User: Here are the two sequences.

Target, an SCP2 domain-containing protein from Oceanospirillales: MKFRLLLIGLGFLMKRASSNNPAFIKKLEGKDMSFEISSDDGVCRAFRVKDNKVSSSGGQAKDPEFCLRFNTAEEGFKALTAKNAQLAFMKGIQDKTIRVEGNPMSLMWFQGIAGMVVPKKKKKKKKEAA

Starting nanobody: QVQLVESGGGLVQPGGSLRLSCAASGSISSFLLTGWYRQAPGEQRESVASMAANGITAYADSVKGRFTISRDNAKNTVALQMNSLKPEDTAVYYCHALMAKKHRFDAYWGQGTQVTVSS

A model of the two together, with the target as the first chain:
Amino acid sequence: MKFRLLLIGLGFLMKRASSNNPAFIKKLEGKDMSFEISSDDGVCRAFRVKDNKVSSSGGQAKDPEFCLRFNTAEEGFKALTAKNAQLAFMKGIQDKTIRVEGNPMSLMWFQGIAGMVVPKKKKKKKKEAA
Amino acid sequence: QVQLVESGGGLVQPGGSLRLSCAASGSISSFLLTGWYRQAPGEQRESVASMAANGITAYADSVKGRFTISRDNAKNTVALQMNSLKPEDTAVYYCHALMAKKHRFDAYWGQGTQVTVSS
Repeated sequence: MKFRLLLIGLGFLMKRASSNNPAFIKKLEGKDMSFEISSDDGVCRAFRVKDNKVSSSGGQAKDPEFCLRFNTAEEGFKALTAKNAQLAFMKGIQDKTIRVEGNPMSLMWFQGIAGMVVPKKKKKKKKEAA
Repeated sequence: QVQLVESGGGLVQPGGSLRLSCAASGSISSFLLTGWYRQAPGEQRESVASMAANGITAYADSVKGRFTISRDNAKNTVALQMNSLKPEDTAVYYCHALMAKKHRFDAYWGQGTQVTVSS
């Protein structure tokens, strides 16, 4: 449940950012492609990038440029919401709990644009920093 | 191809310290992930300390506060400082790196260095 809702929300946030965030829009320039994010326990969502906009829908992408696959929805949720997503993804790839089909550099691109829109857990602020 | 060579292992008493070093034949600035794994006899290889390309680290709960991973891009080395060593830290320690290639991620491993913590 959480992972499915997270991916729906991600699609919404990326669609909104493609309309009002110049830095996000710049990351989309020149792209005309689809990608897919899924877990082996049944969550699957397709994303479409065209004309500097992002849309998404439930189900598989047609001819995706890359697919990001998790062994479970829980692992997908944890990786995408991790405080340090770069570390979480690279450890997942090393430990084979995260699989990427297609060019590895597409994952780097995805991490960049997801990082612009996904809220991340922050470090606790100290009451007395100095 | 990247070669990784560990050094610094040995026999040490409980409470002692060791510093492991990993020399790389290629530039460590290209590593998406680097770190140290260990394997004790009859056990699976487990992650001990990891460092992502952006410098962020993570540690196994069993070593937090005692072990510190670092890297030196100029010397092209990755190090693991191990303090307050315990008998349960006894294992073969492996240096590791993950790189992106055109069509896949490639993992590289060192040969391993033995760390033995015993009275």

Where do they meet?

Expert: The site is mostly helical, covering target Gln86 to Asp95 and Pro104 to Met108, with Asn84 in a loop and Val100 in a strand. All three CDRs make contact, as do framework Tyr37 and Ser47. Numbering is sequential along each chain rather than by an antibody scheme. Every structure and outcome here is computed, with no experimental confirmation.

User: Mutations are in the nanobody, each candidate built on the best design so far, the reference. What does p.Ala107Glu do?

Expert: Ala107, in CDR3, grazes target Gln94. The mutation is predicted to be deleterious. Glu107 forms a salt bridge with target Lys96, but Tyr37 shifts its hydrogen bond from target Asp95 to Gln94, and Ser50 and Phe105 lose some packing. These disturbances may outweigh the new charge pair.

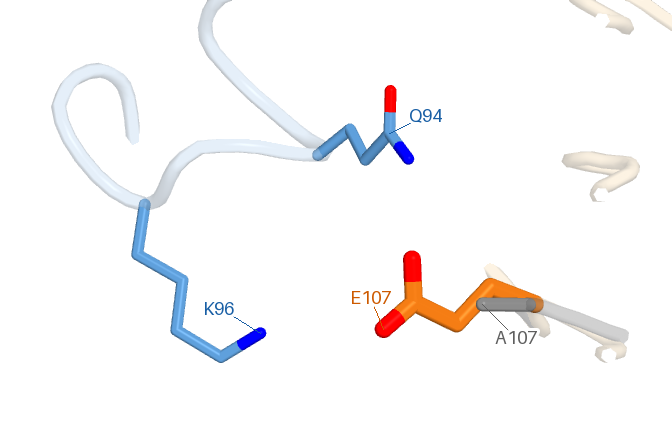
p.Ala107Glu by target Gln94 and Lys96, with the old side chain gray, the new one orange and target residues blue. Throughout, dashed lines are the polar contacts of just the one model drawn; the description keeps to bonds found in a majority of the models.

User: And p.Leu98Gly/p.Arg104Lys?

Expert: In CDR3, Leu98 rests against target Met90 and Ile93, while Arg104 skims target Pro104. This candidate underperforms badly in silico, with no reliable binding pose. Losing leucine's hydrophobic bulk is the likelier cause, though the mutations are not separated.

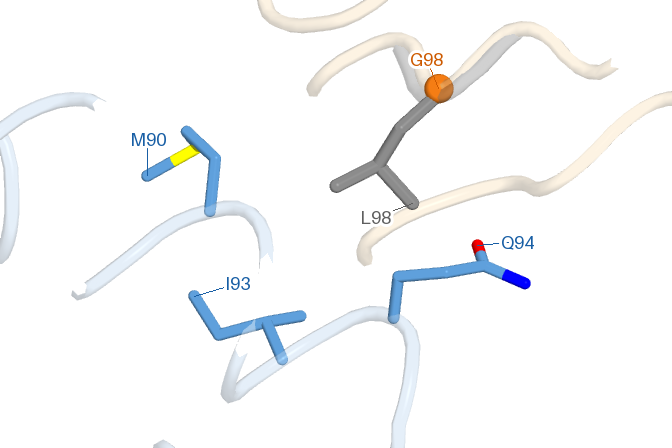
p.Leu98Gly, overlaid on the reference pose, with target Met90, Ile93 and Gln94.

User: What about p.Leu32Ser/p.Ala107Thr?

Expert: Leu32, in CDR1, lies against target Met90 and Met108, and Ala107 grazes target Gln94. The pair is predicted to be neutral, so the reference stays. Ser32 keeps only Met90, Thr107 hydrogen-bonds to Gln94, and CDR2 gains contact with target Gln86. Gains and losses may cancel.

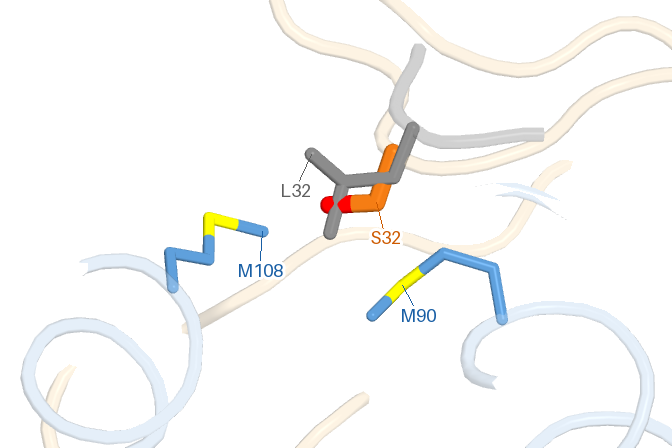
p.Leu32Ser beside target Met90 and Met108.

User: How does p.Arg104Phe/p.Phe105Tyr fare?

Expert: Arg104 is peripheral, whereas Phe105 sits among target Ile93, Val100, Pro104, Leu107 and Met108. Together the mutations are predicted to destabilize the complex. Phe104 still makes little contact. Tyr105 reaches target Met90 and hydrogen-bonds to the Pro104 backbone but loses Leu107 and Met108. A hydroxyl may suit this nonpolar pocket poorly, although Phe104 could share the blame.

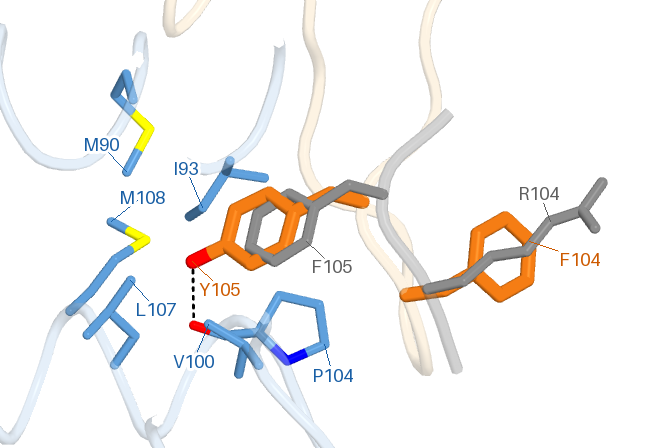
p.Arg104Phe/p.Phe105Tyr with target Met90, Ile93, Val100, Pro104, Leu107 and Met108.

User: What happens with p.Ser50Gly?

Expert: Ser50, in CDR2, hydrogen-bonds to target Lys91 and packs against it. The candidate underperforms in silico. Gly50 merely brushes target Leu87, so losing the Lys91 contact probably accounts for the drop.

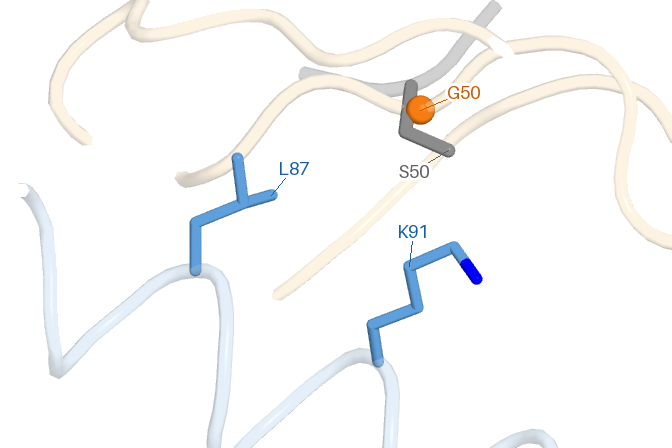
p.Ser50Gly near target Leu87 and Lys91.

User: And p.Ile56Gly?

Expert: Ile56, also in CDR2, leans on target Asn84. The mutation is predicted to be beneficial, and this candidate becomes the reference. Gly56 hardly contacts target Asn84 or Leu87, but nearby Asn54 now hydrogen-bonds to Asn84 and swaps its earlier hydrogen bond with target Gln86 for one involving backbone. Removing a branched side chain may let the loop settle against this polar edge.

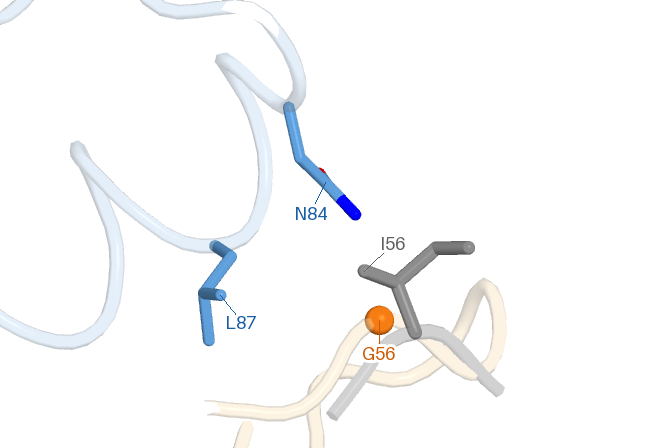
p.Ile56Gly near target Asn84 and Leu87.

User: What does p.Lys101Gly/p.Asp106Glu do?

Expert: Both lie in CDR3, where Lys101 skims target Pro104 and Asp106 has no lasting target contact. The candidate outperforms the reference in silico and replaces it, carrying Gly56 along. Neither new residue gains a contact, though Phe105 now packs against target Met90. A shift in loop shape is possible, but the contacts explain little and neither mutation can take sole credit.

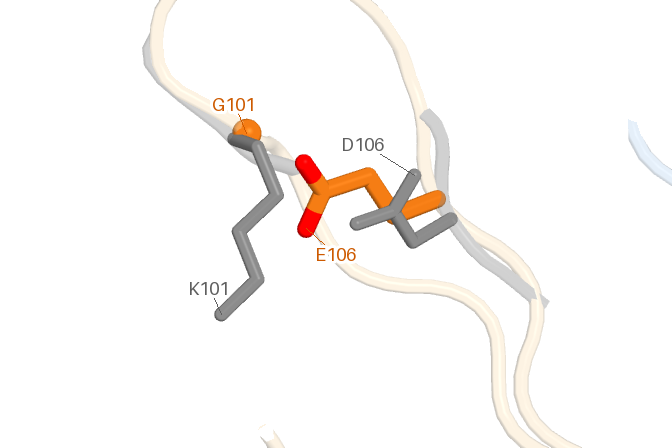
p.Lys101Gly/p.Asp106Glu, with no target residue near enough to draw.

User: How about p.Arg104Phe/p.Phe105Leu?

Expert: Arg104 skims target Pro104, and Phe105 now touches target Met90, Ile93, Val100, Pro104 and Leu107. The pair is predicted to be strongly deleterious. The nanobody adopts a different pose, with Phe104 against target Arg99, Val100 and Glu101. Leu105 forms a backbone hydrogen bond with Val100 but loses Met90 and Leu107. Either a weaker anchor or a competing hydrophobic contact could drive the shift.

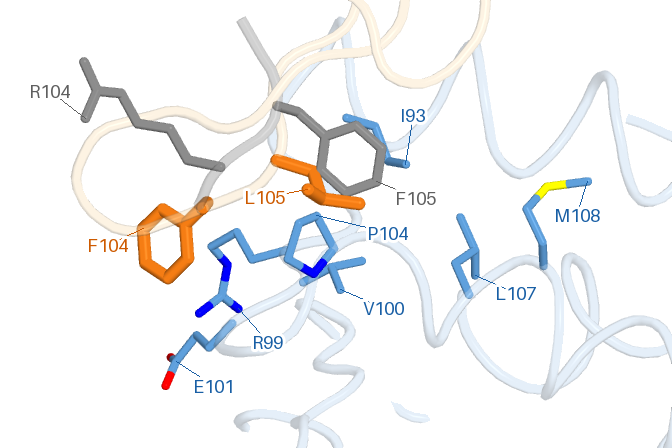
p.Arg104Phe/p.Phe105Leu with target residues including Ile93, Arg99, Val100, Glu101 and Pro104.

User: And p.Leu32Phe?

Expert: Leu32 contacts target Met90 and Met108. In silico, this candidate performs about as well as the reference and is not adopted. Phe32 keeps both methionines and adds target Met105, while CDR2 gains contact with target Gln86. Flexible methionines may accommodate various sizes here without rewarding extra bulk.

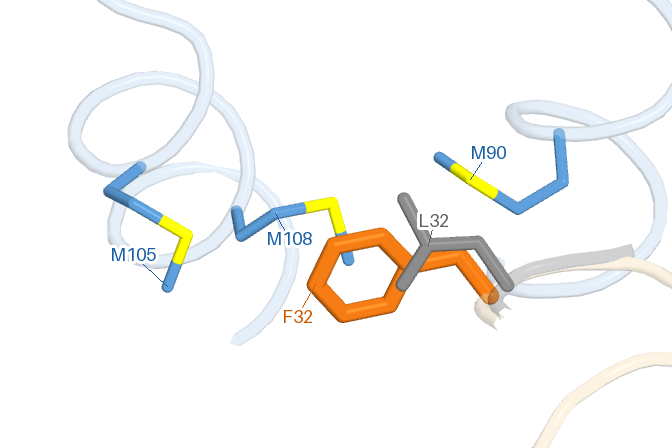
p.Leu32Phe with target Met90, Met105 and Met108.

User: What about p.Ala53Ser?

Expert: Ala53, in CDR2, lightly touches target Gln86. The prediction is neutral, leaving the reference unchanged. Ser53 hydrogen-bonds to Gln86 while Asn54 loses its backbone hydrogen bond there, apparently an even trade.

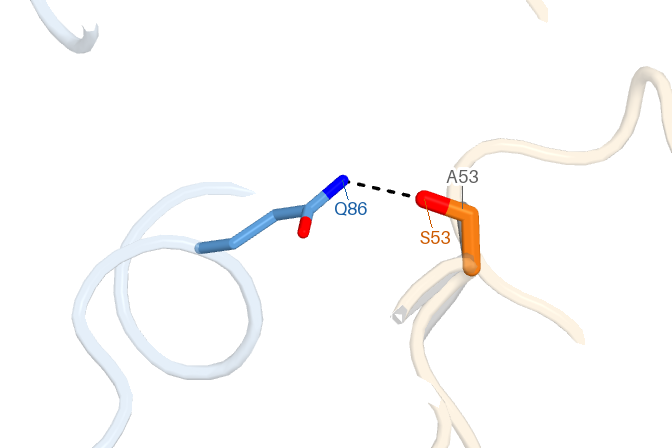
p.Ala53Ser beside target Gln86.

User: How does p.Leu33Gly/p.Asn54Pro fare?

Expert: Leu33, in CDR1, packs against target Met90, Lys91 and Gln94, and Asn54 hydrogen-bonds with target Asn84 and Gln86. The pair is predicted to destabilize the complex severely. Gly33 only grazes Met90, and Pro54 touches Gln86 without either hydrogen bond. Ala58 also loses Lys91, and Phe105 loses Met90. Both lost packing and lost polar contacts plausibly contribute.

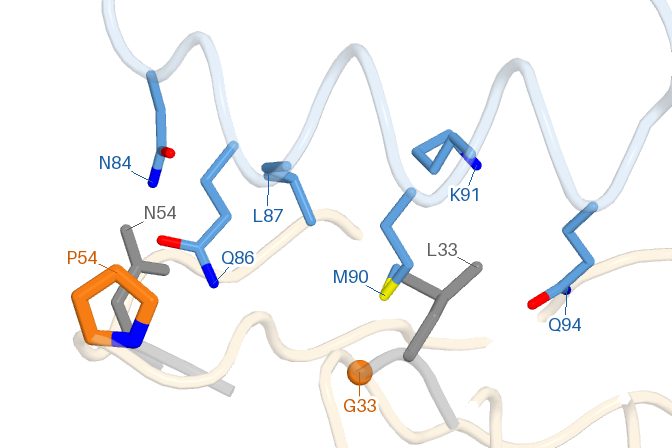
p.Leu33Gly/p.Asn54Pro with target Asn84, Gln86, Leu87, Met90, Lys91 and Gln94.

User: What does p.Phe105Ile do?

Expert: Phe105 occupies the pocket of target Met90, Ile93, Val100, Pro104 and Leu107. This mutation is predicted to be deleterious. Ile105 retains only Ile93 and Pro104. Leu98 takes over from Leu33 against target Gln94, and Tyr37 loses its bond to target Asp95. Hydrophobicity alone seems insufficient without the ring's size and shape.

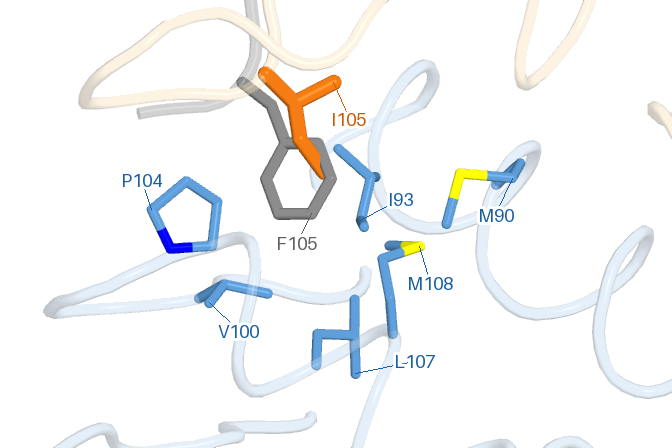
p.Phe105Ile among target Met90, Ile93, Val100, Pro104, Leu107 and Met108.

User: And p.Asn54Tyr/p.Phe105Val?

Expert: Asn54 bonds with target Asn84 and Gln86, while Phe105 fills the hydrophobic pocket. The candidate underperforms by a wide margin in silico and yields no dependable pose. Valine probably underfills the pocket, and tyrosine may crowd the polar edge, but their effects cannot be separated.

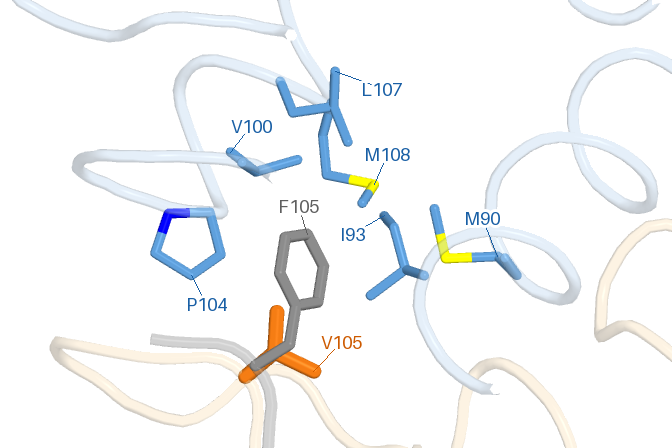
p.Phe105Val, overlaid on the reference pose, with target Met90, Ile93, Val100, Pro104, Leu107 and Met108.

User: What happens with p.Ala52Tyr/p.His96Leu?

Expert: Ala52, in CDR2, sits against target Leu87, and His96, in CDR3, against target Gln94. The predicted effect is strongly deleterious, and no convincing pose emerges. Tyrosine may be too large for alanine's space, or leucine a poor partner for the polar glutamine.

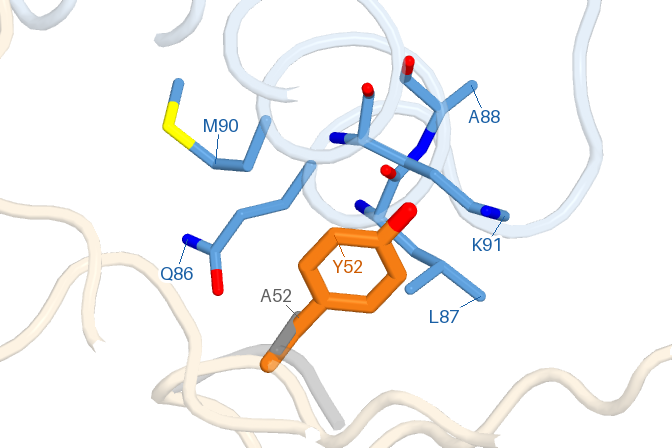
p.Ala52Tyr, overlaid on the reference pose, with target Gln86, Leu87, Ala88, Met90 and Lys91.

User: How about p.Ala53Val/p.Arg104Pro?

Expert: Ala53 and Arg104 only brush target Gln86 and Pro104, respectively. The pair is predicted to destabilize the complex greatly, leaving the pose uncertain. Such light contacts do not explain this. Proline might distort the backbone beside Phe105, or valine might crowd CDR2.

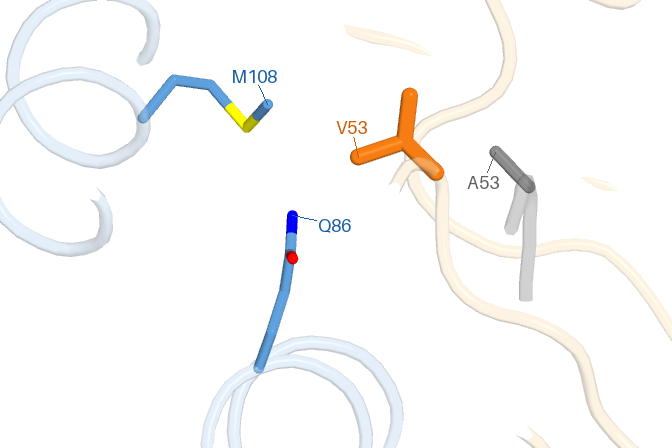
p.Ala53Val near target Gln86 and Met108.

User: And p.Ala58Leu?

Expert: Ala58, in CDR2, packs against target Lys91. The mutation is predicted to be neutral and is not kept. Leu58 maintains that contact, and Tyr37 gains a hydrogen bond to Lys91. There seems to be room for a larger side chain, but little benefit.

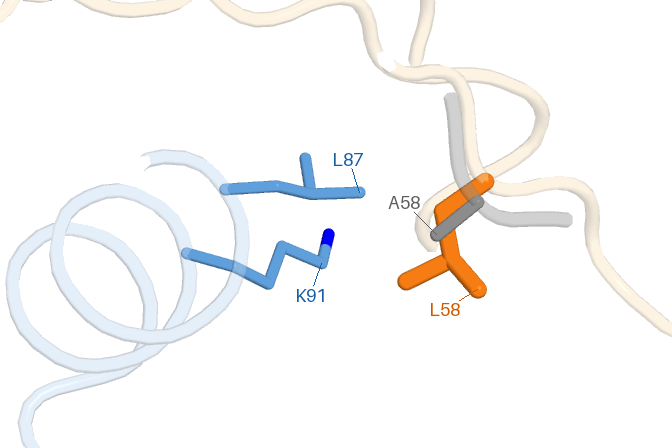
p.Ala58Leu near target Leu87 and Lys91.

User: Which design comes out best overall?

Expert: The one carrying p.Ile56Gly/p.Lys101Gly/p.Asp106Glu. It far outperforms the starting nanobody in silico, with a confidently predicted interface.

Final sequence: QVQLVESGGGLVQPGGSLRLSCAASGSISSFLLTGWYRQAPGEQRESVASMAANGGTAYADSVKGRFTISRDNAKNTVALQMNSLKPEDTAVYYCHALMAGKHRFEAYWGQGTQVTVSS

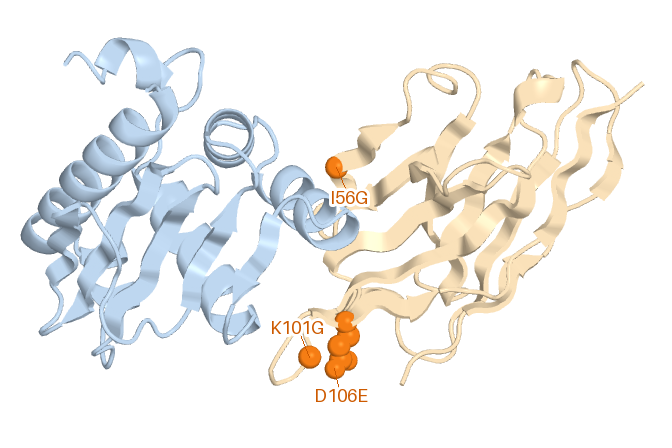
The final complex, target pale blue and nanobody pale orange, with side chains that differ from the start as orange spheres.

User: What does this target want from a binder?

Expert: The predictions favor a hydrophobic core with polar edges. Phenylalanine at nanobody position 105 fills the pocket of target Met90, Ile93, Val100, Pro104 and Leu107. Leu33 and Leu98 flank target Met90, though the case for keeping them rests on paired mutations.

At the edges, the favored design pairs Ser47 and Ser50 with target Lys91, Tyr37 with Asp95, His96 with Gln94, and Asn54 with Asn84 and Gln86. CDR2 does better with glycine at 56, and CDR3 with Gly101 and Glu106 together. Nanobody positions 32 and 58 accept larger hydrophobic side chains, and 53 accepts serine, without clear gain.

The predictions argue against isoleucine at 105, glycine at 50 and glutamate at 107. Less certainly, they discourage other replacements of Phe105, glycine at 33 or 98, bulk at 52 to 54, and proline at 54 or 104. An added hydrogen bond or salt bridge appears to offer little when existing contacts give way.